# Designing a minibinder for a molybdopterin synthase sulfur carrier subunit

The target is the molybdopterin synthase sulfur carrier subunit from a Rhodospirillaceae bacterium.

Target sequence: MIKPKVRVVLANSLSRQYTGGKTDFEIEATRVRDILKALQGMFPGIREHLEEETAVSIDGMIYDDAYLQEVTASAEVFFIPKLDAG

Starting binder sequence: SEKELKKEARKVVEELLEKDFPKLEDGEEAFIEISFELDFKGKTYKVRVKIFALKRDGKLHVFIAVKVEDKKGRTITFAFQHTLN

Every structure and outcome here reflects a prediction of the interface, with nothing measured in a lab.

## Trial 1: G27N/Q81A

Substituting G27N/Q81A in the binder leaves predicted affinity about the same. On the binder's fourth strand, Q81 hydrogen-bonds to target S57 and packs against G60 and F78. Alanine gives up S57 and F78 but keeps the backbone-to-backbone hydrogen bond with G60, which needs no particular side chain. New hydrogen bonds, from the backbone at binder N27 to target N12 and from binder R56 to target T23, may offset the loss. The starting design remains the parent.

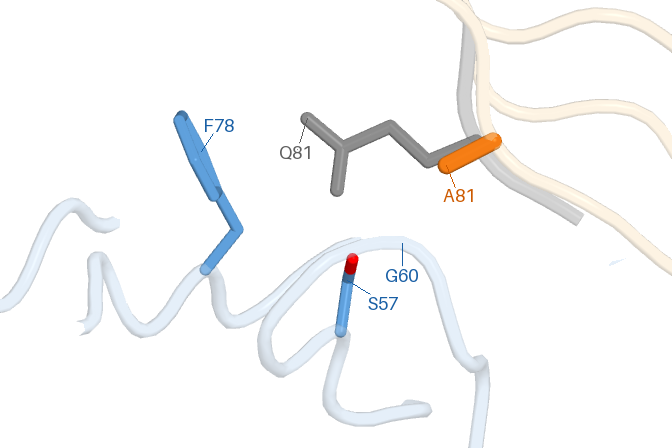
Q81A near target S57, G60 and F78, with the old side chain in gray, the new one in orange and target residues in blue. Dashes in these pictures mark polar contacts in a single prediction; the text follows the consensus of the predictions, so the two can differ.

## Trial 2: E29L/L54R

The predicted effect of E29L/L54R is strongly negative, and the model can no longer place the binder with confidence. In the parent, E29 on the first strand only grazes target A11 and S13, and L54 on the second has no consistent partner. Those sparse contacts do not explain the result, though a charged arginine may fit poorly where a greasy leucine sat.

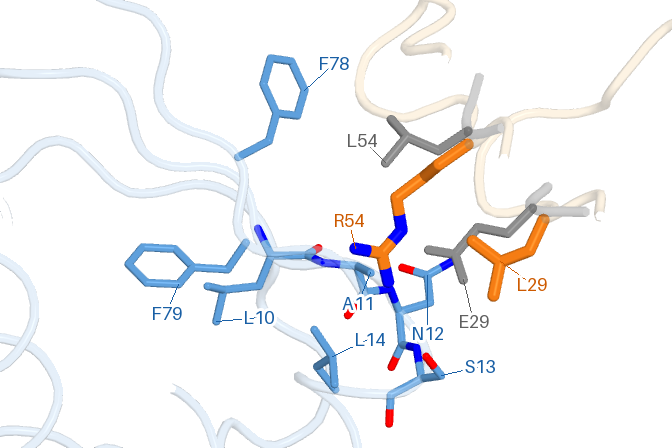
E29L/L54R overlaid on the parent's pose, near target L10 through L14, F78 and F79.

## Trial 3: E29K/V66S

E29K/V66S is computed to be roughly neutral, so the parent stays. The charge reversal puts binder K29 near target R16, a potentially repulsive pairing, while binder D57 loses its own like-charge encounter with target D24. On the third strand, S66 brushes target A85 just as valine did. Both positions seem peripheral enough to absorb these changes.

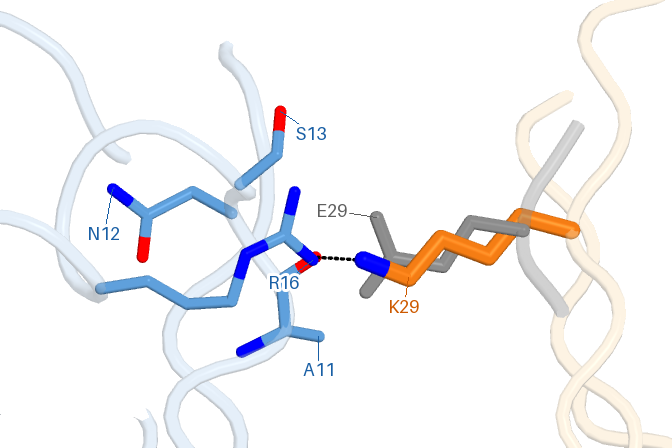
E29K beside target A11, N12, S13 and R16.

## Trial 4: F63M/I64P

F63M/I64P is predicted to destabilize the complex. The binder's F63, on the third strand, lies against target S57, I62, F78 and I80, a largely hydrophobic patch that suits a flat aromatic ring. Methionine keeps the hydrophobic partners but misses S57. Proline loses I64's light touch on target I62 and L83, and binder K67 loses its hydrogen bond to the target G86 backbone. Because proline has no backbone NH and tends to distort strands, either substitution could be responsible.

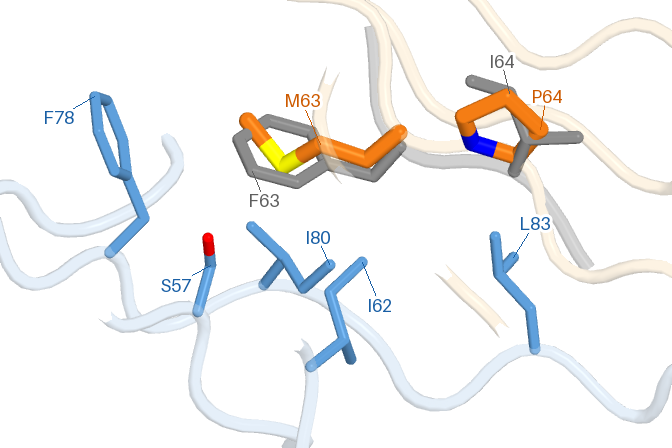
F63M/I64P against target S57, I62, F78, I80 and L83.

## Trial 5: F63L/K67H

Predicted affinity decreases sharply with F63L/K67H, and no reliable binding arrangement emerges. Leucine offers less surface than F63 for the patch around target F78. Further along the strand, K67 packs on target A85 and G86 and hydrogen-bonds to the G86 backbone, a reach that the shorter histidine may lack. The two effects cannot be separated.

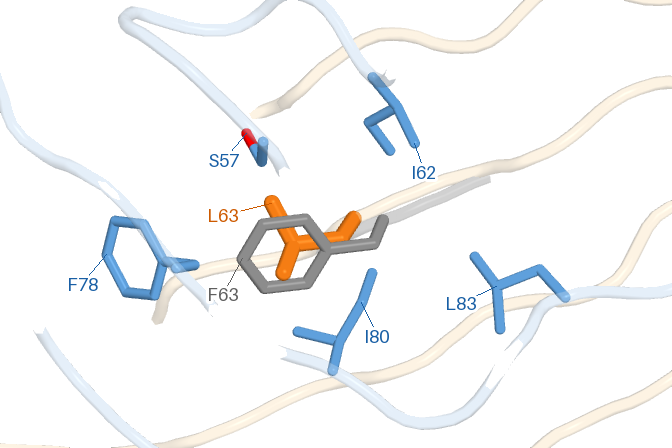
F63L with target S57, I62, F78, I80 and L83.

## Trial 6: E29A/K50L

With E29A/K50L, predicted affinity hardly moves. K50, on the binder's second strand, hydrogen-bonds to the target D84 backbone and packs on D84 and A85. Leucine cannot make that bond but adds packing on target L83, plausibly an even trade. A29 has no lasting contact, and binder K67 and Q81 let go of target A85 and F78, respectively. The parent is kept.

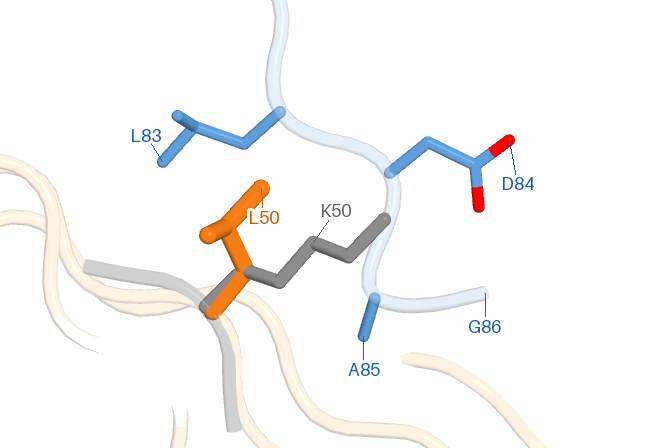
K50L alongside target L83, D84, A85 and G86.

## Trial 7: K50N/A79Y

K50N/A79Y makes no clear difference to predicted stability. Asparagine reproduces K50's hydrogen bond and packing, suggesting that a positive charge is dispensable here. On the fourth strand, Y79 packs on target I62 as alanine did, finding no new partner for its extra bulk. Binder F52 loses target L83, and binder Q81 loses its backbone pairing with target G60. Neither substitution carries forward.

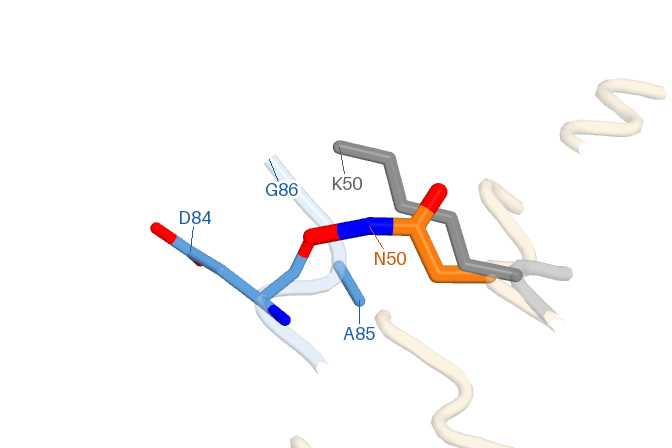
K50N next to target D84, A85 and G86.

## Trial 8: F52L/F63I

The F52L/F63I pair is computed to be highly unfavorable, leaving the binder's placement uncertain. In the parent, F52 on the second strand covers target A11, I80, P81 and L83, while F63 covers the adjoining patch and shares I80. Both replacements are hydrophobic but smaller, so size and shape probably matter as well as greasiness.

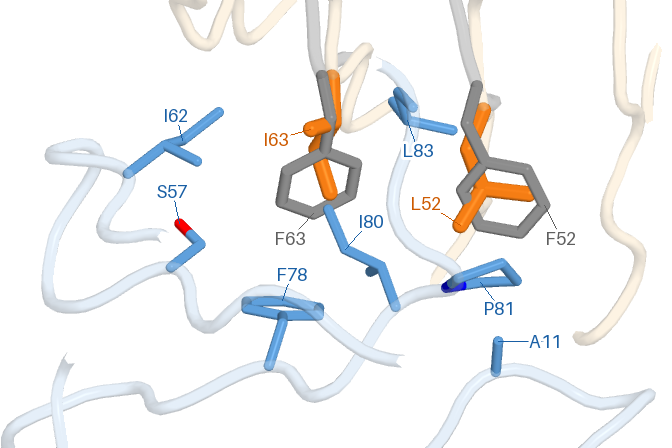
F52L/F63I among target A11, S57, I62, F78, I80, P81 and L83.

## Trial 9: L54A/F63I

L54A/F63I is also predicted to destabilize the complex severely, again without a dependable pose. Keeping binder F52 is therefore not enough to rescue this F63I variant. Suspicion falls on the lost ring over target I62, F78 and I80. Still, binder L54 could matter despite lacking a steady target contact, since both variants that replace it fare very poorly.

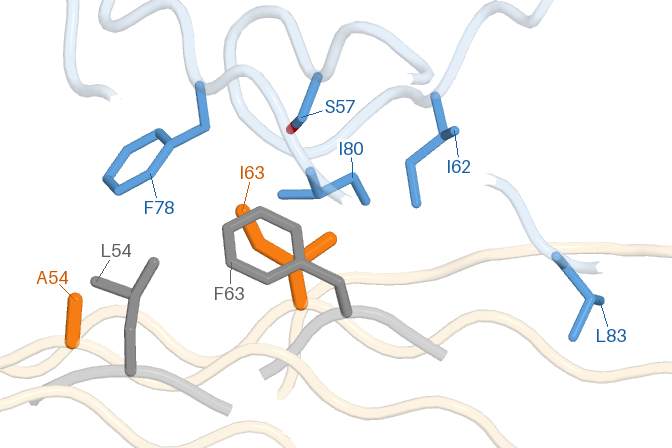
L54A/F63I with target S57, I62, F78, I80 and L83.

## Trial 10: H61Y/A79K

Predicted affinity increases with H61Y/A79K, and this variant becomes the parent. On the third strand, Y61 packs on target F78 as histidine did, with a larger ring. K79 keeps alanine's contact with target I62 and adds a salt bridge to D64 and a hydrogen bond to the L83 backbone. Lysine suits this spot because its hydrocarbon stem can rest on isoleucine while its charged tip reaches polar partners.

Binder Q81 also trades packing on target F78 for another hydrogen bond to the G60 backbone. K79 offers the most visible explanation for the gain, although Y61 may contribute.

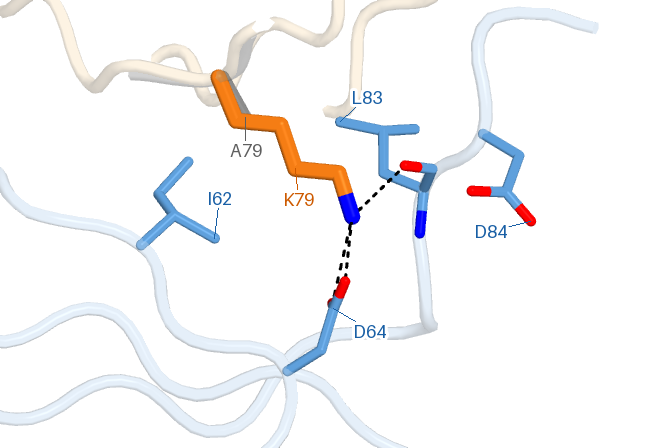
A79K near target I62, D64, L83 and D84.

## Trial 11: F31I/Q81H

Against the new parent, the predicted effect of F31I/Q81H is negative. F31 on the first strand packs on target P81 and L83, whereas isoleucine holds neither, and binder F52 also loses L83. H81 still hydrogen-bonds to target G60, but the backbone-to-backbone pairing and the bond to S57 disappear. Q81A lost the S57 bond with little net effect, so the weaker hydrophobic cover or the lost backbone pairing seems a likelier cause.

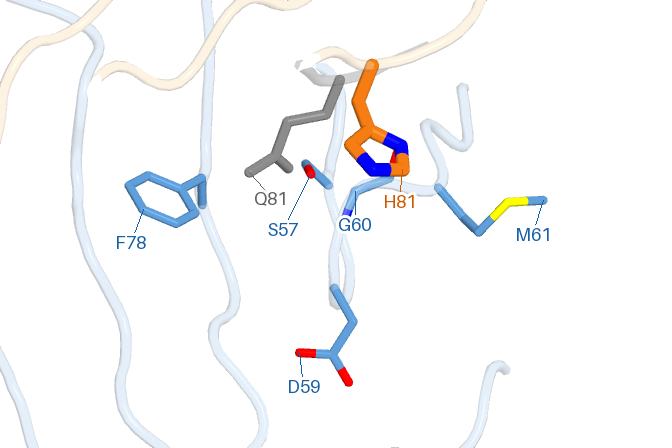
Q81H beside target S57, D59, G60, M61 and F78.

## Trial 12: K50A/K67R

K50A/K67R is computed to be neither favorable nor unfavorable, and the parent stands. A50 gives up the contacts with target D84 and keeps only A85, while binder F52 loses target L83. R67 preserves the hydrogen bond and packing with target G86 and adds packing on A85. Arginine, long and positive like lysine, appears to be a workable stand-in at the end of the target chain.

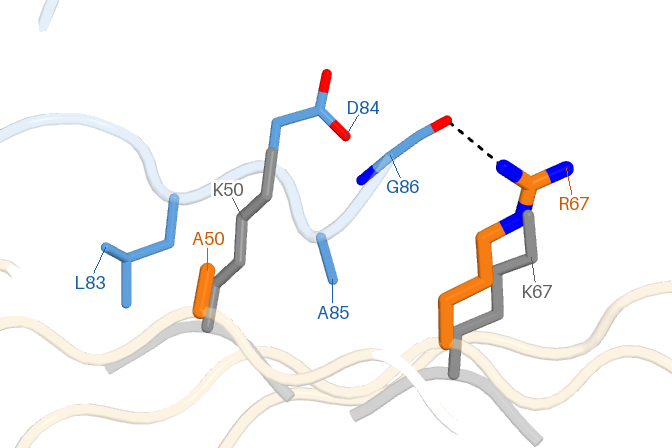
K50A/K67R along target L83, D84, A85 and G86.

## Trial 13: E29R/F63Y

A large drop in predicted affinity follows E29R/F63Y, and the model finds no convincing pose. In this parent, E29 packs on target A11 and N12 and hydrogen-bonds to the N12 backbone. Arginine could disturb those contacts and repel target R16, though lysine was tolerated in the earlier parent. Tyrosine keeps F63's ring but adds a hydroxyl that may be crowded or lack a partner in the patch around target I62 and F78.

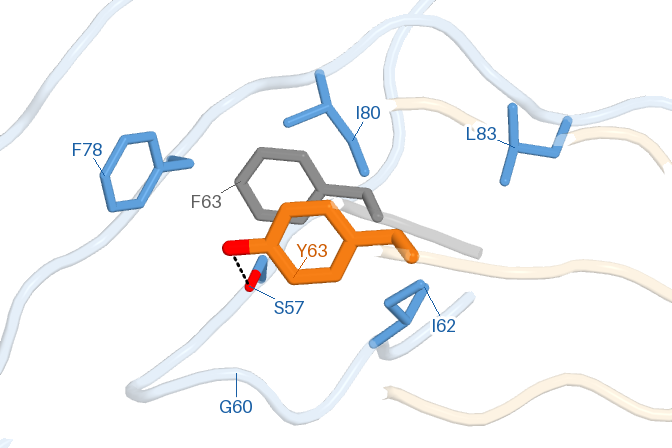
F63Y against target S57, G60, I62, F78, I80 and L83.

## Trial 14: F63S/K79L

F63S/K79L is computed to be strongly unfavorable. The small, polar S63 only skims target I62, I80 and L83, leaving phenylalanine's patch largely uncovered. L79 still packs on target I62 but cannot bond to D64 or the L83 backbone. Binder Q81 also loses its hydrogen bonds to target G60. A new salt bridge between binder E29 and target R16 is apparently too little compensation.

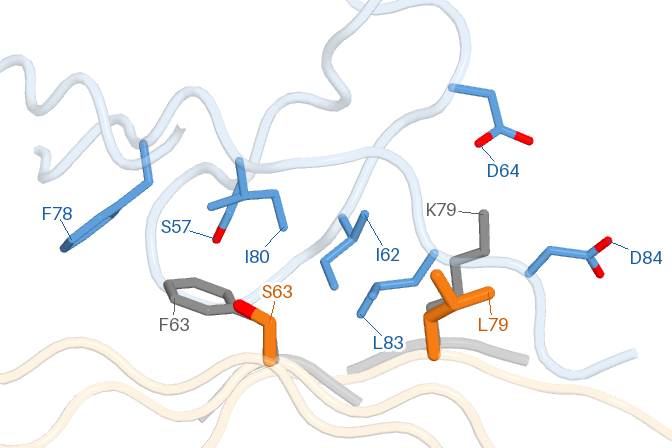
F63S/K79L with target S57, I62, D64, F78, I80, L83 and D84.

## Trial 15: I51V/K67R

Predicted affinity is essentially unchanged by I51V/K67R, so neither is adopted. On the second strand, V51 makes the same glancing contact with target L83 as isoleucine. R67 again holds target G86 and adds A85, extra packing that has brought no clear predicted benefit in either pairing.

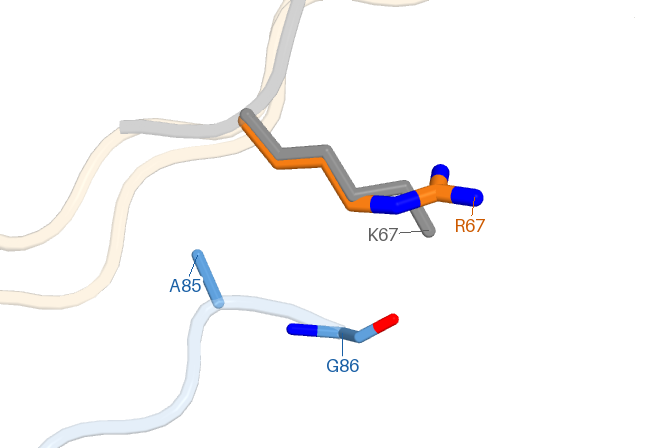
K67R next to target A85 and G86.

## Trial 16: I51Q/T77R

I51Q/T77R is predicted to stabilize the complex substantially and becomes the new parent. T77, on the fourth strand, has no consistent contact with the target. The much longer arginine forms a salt bridge with target D84 and a hydrogen bond to the G86 backbone, a good use of its positive, hydrogen-bond-donating tip.

Q51 loses its faint contact with target L83, binder K50 releases target A85, and Q81's additional bond to target G60 disappears. The new contacts point to R77 as the likely driver, but it is not tested alone.

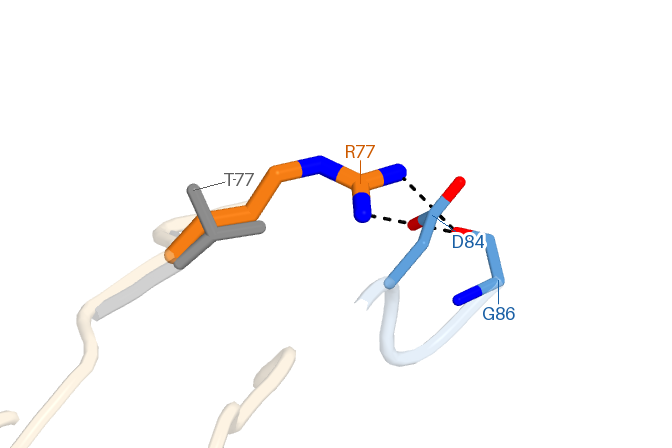
T77R with target D84 and G86.

## Trial 17: K46R/K79Y

For K46R/K79Y, the predicted effect is negative, and the parent is retained. Neither residue at binder position 46, on the second strand, engages the target steadily. Y79 keeps the packing on target I62 and the hydrogen bond to the L83 backbone, and even adds packing on L83, but loses the salt bridge to D64. Together with the neutral A79Y variant, this suggests that charge is worth more than bulk here.

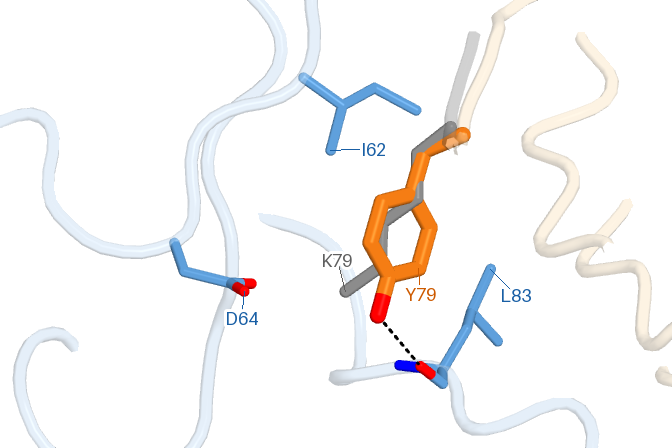
K79Y near target I62, D64 and L83.

## The final design

The best design comes from trial 16 and carries I51Q/H61Y/T77R/A79K. Its interface is confidently modelled, and its predicted affinity is far higher than that of the starting design.

Final binder sequence: SEKELKKEARKVVEELLEKDFPKLEDGEEAFIEISFELDFKGKTYKVRVKQFALKRDGKLYVFIAVKVEDKKGRTIRFKFQHTLN

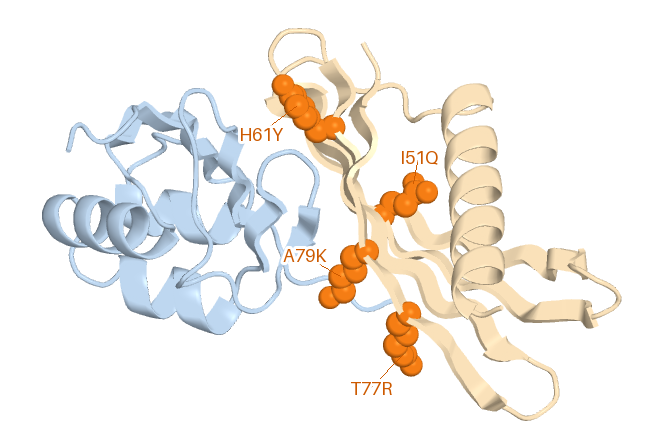
The final complex, with the target in pale blue, the binder in pale orange and side chains that differ from the start as orange spheres.

## What this target wants from a binder

The predictions favor an aromatic center. Binder F63 covers target S57, I62, F78 and I80, while F52 and F31 cover the surface around P81 and L83. Binder A65 adds to the packing on L83, and Y61 and L54 rest on F78. Every variant that replaces one of these phenylalanines fares worse, even with tyrosine at 63, although each also carries a second substitution.

Around that center, they favor long, positive side chains that reach both an acid and the target backbone: binder K79 for target D64 and L83, and R77 for D84 and G86. Lysine or arginine serves at binder position 67. Binder Q81 pairs with the target backbone at G60, and binder E29, R56 and D57 make salt bridges with target R16, D24 and R7, respectively. Binder position 50 accepts varied side chains.

The predictions argue against shrinking the phenylalanines, adding polarity at 63 or removing the charge at 79. With less certainty, they also discourage replacing L54 or putting proline in the third strand.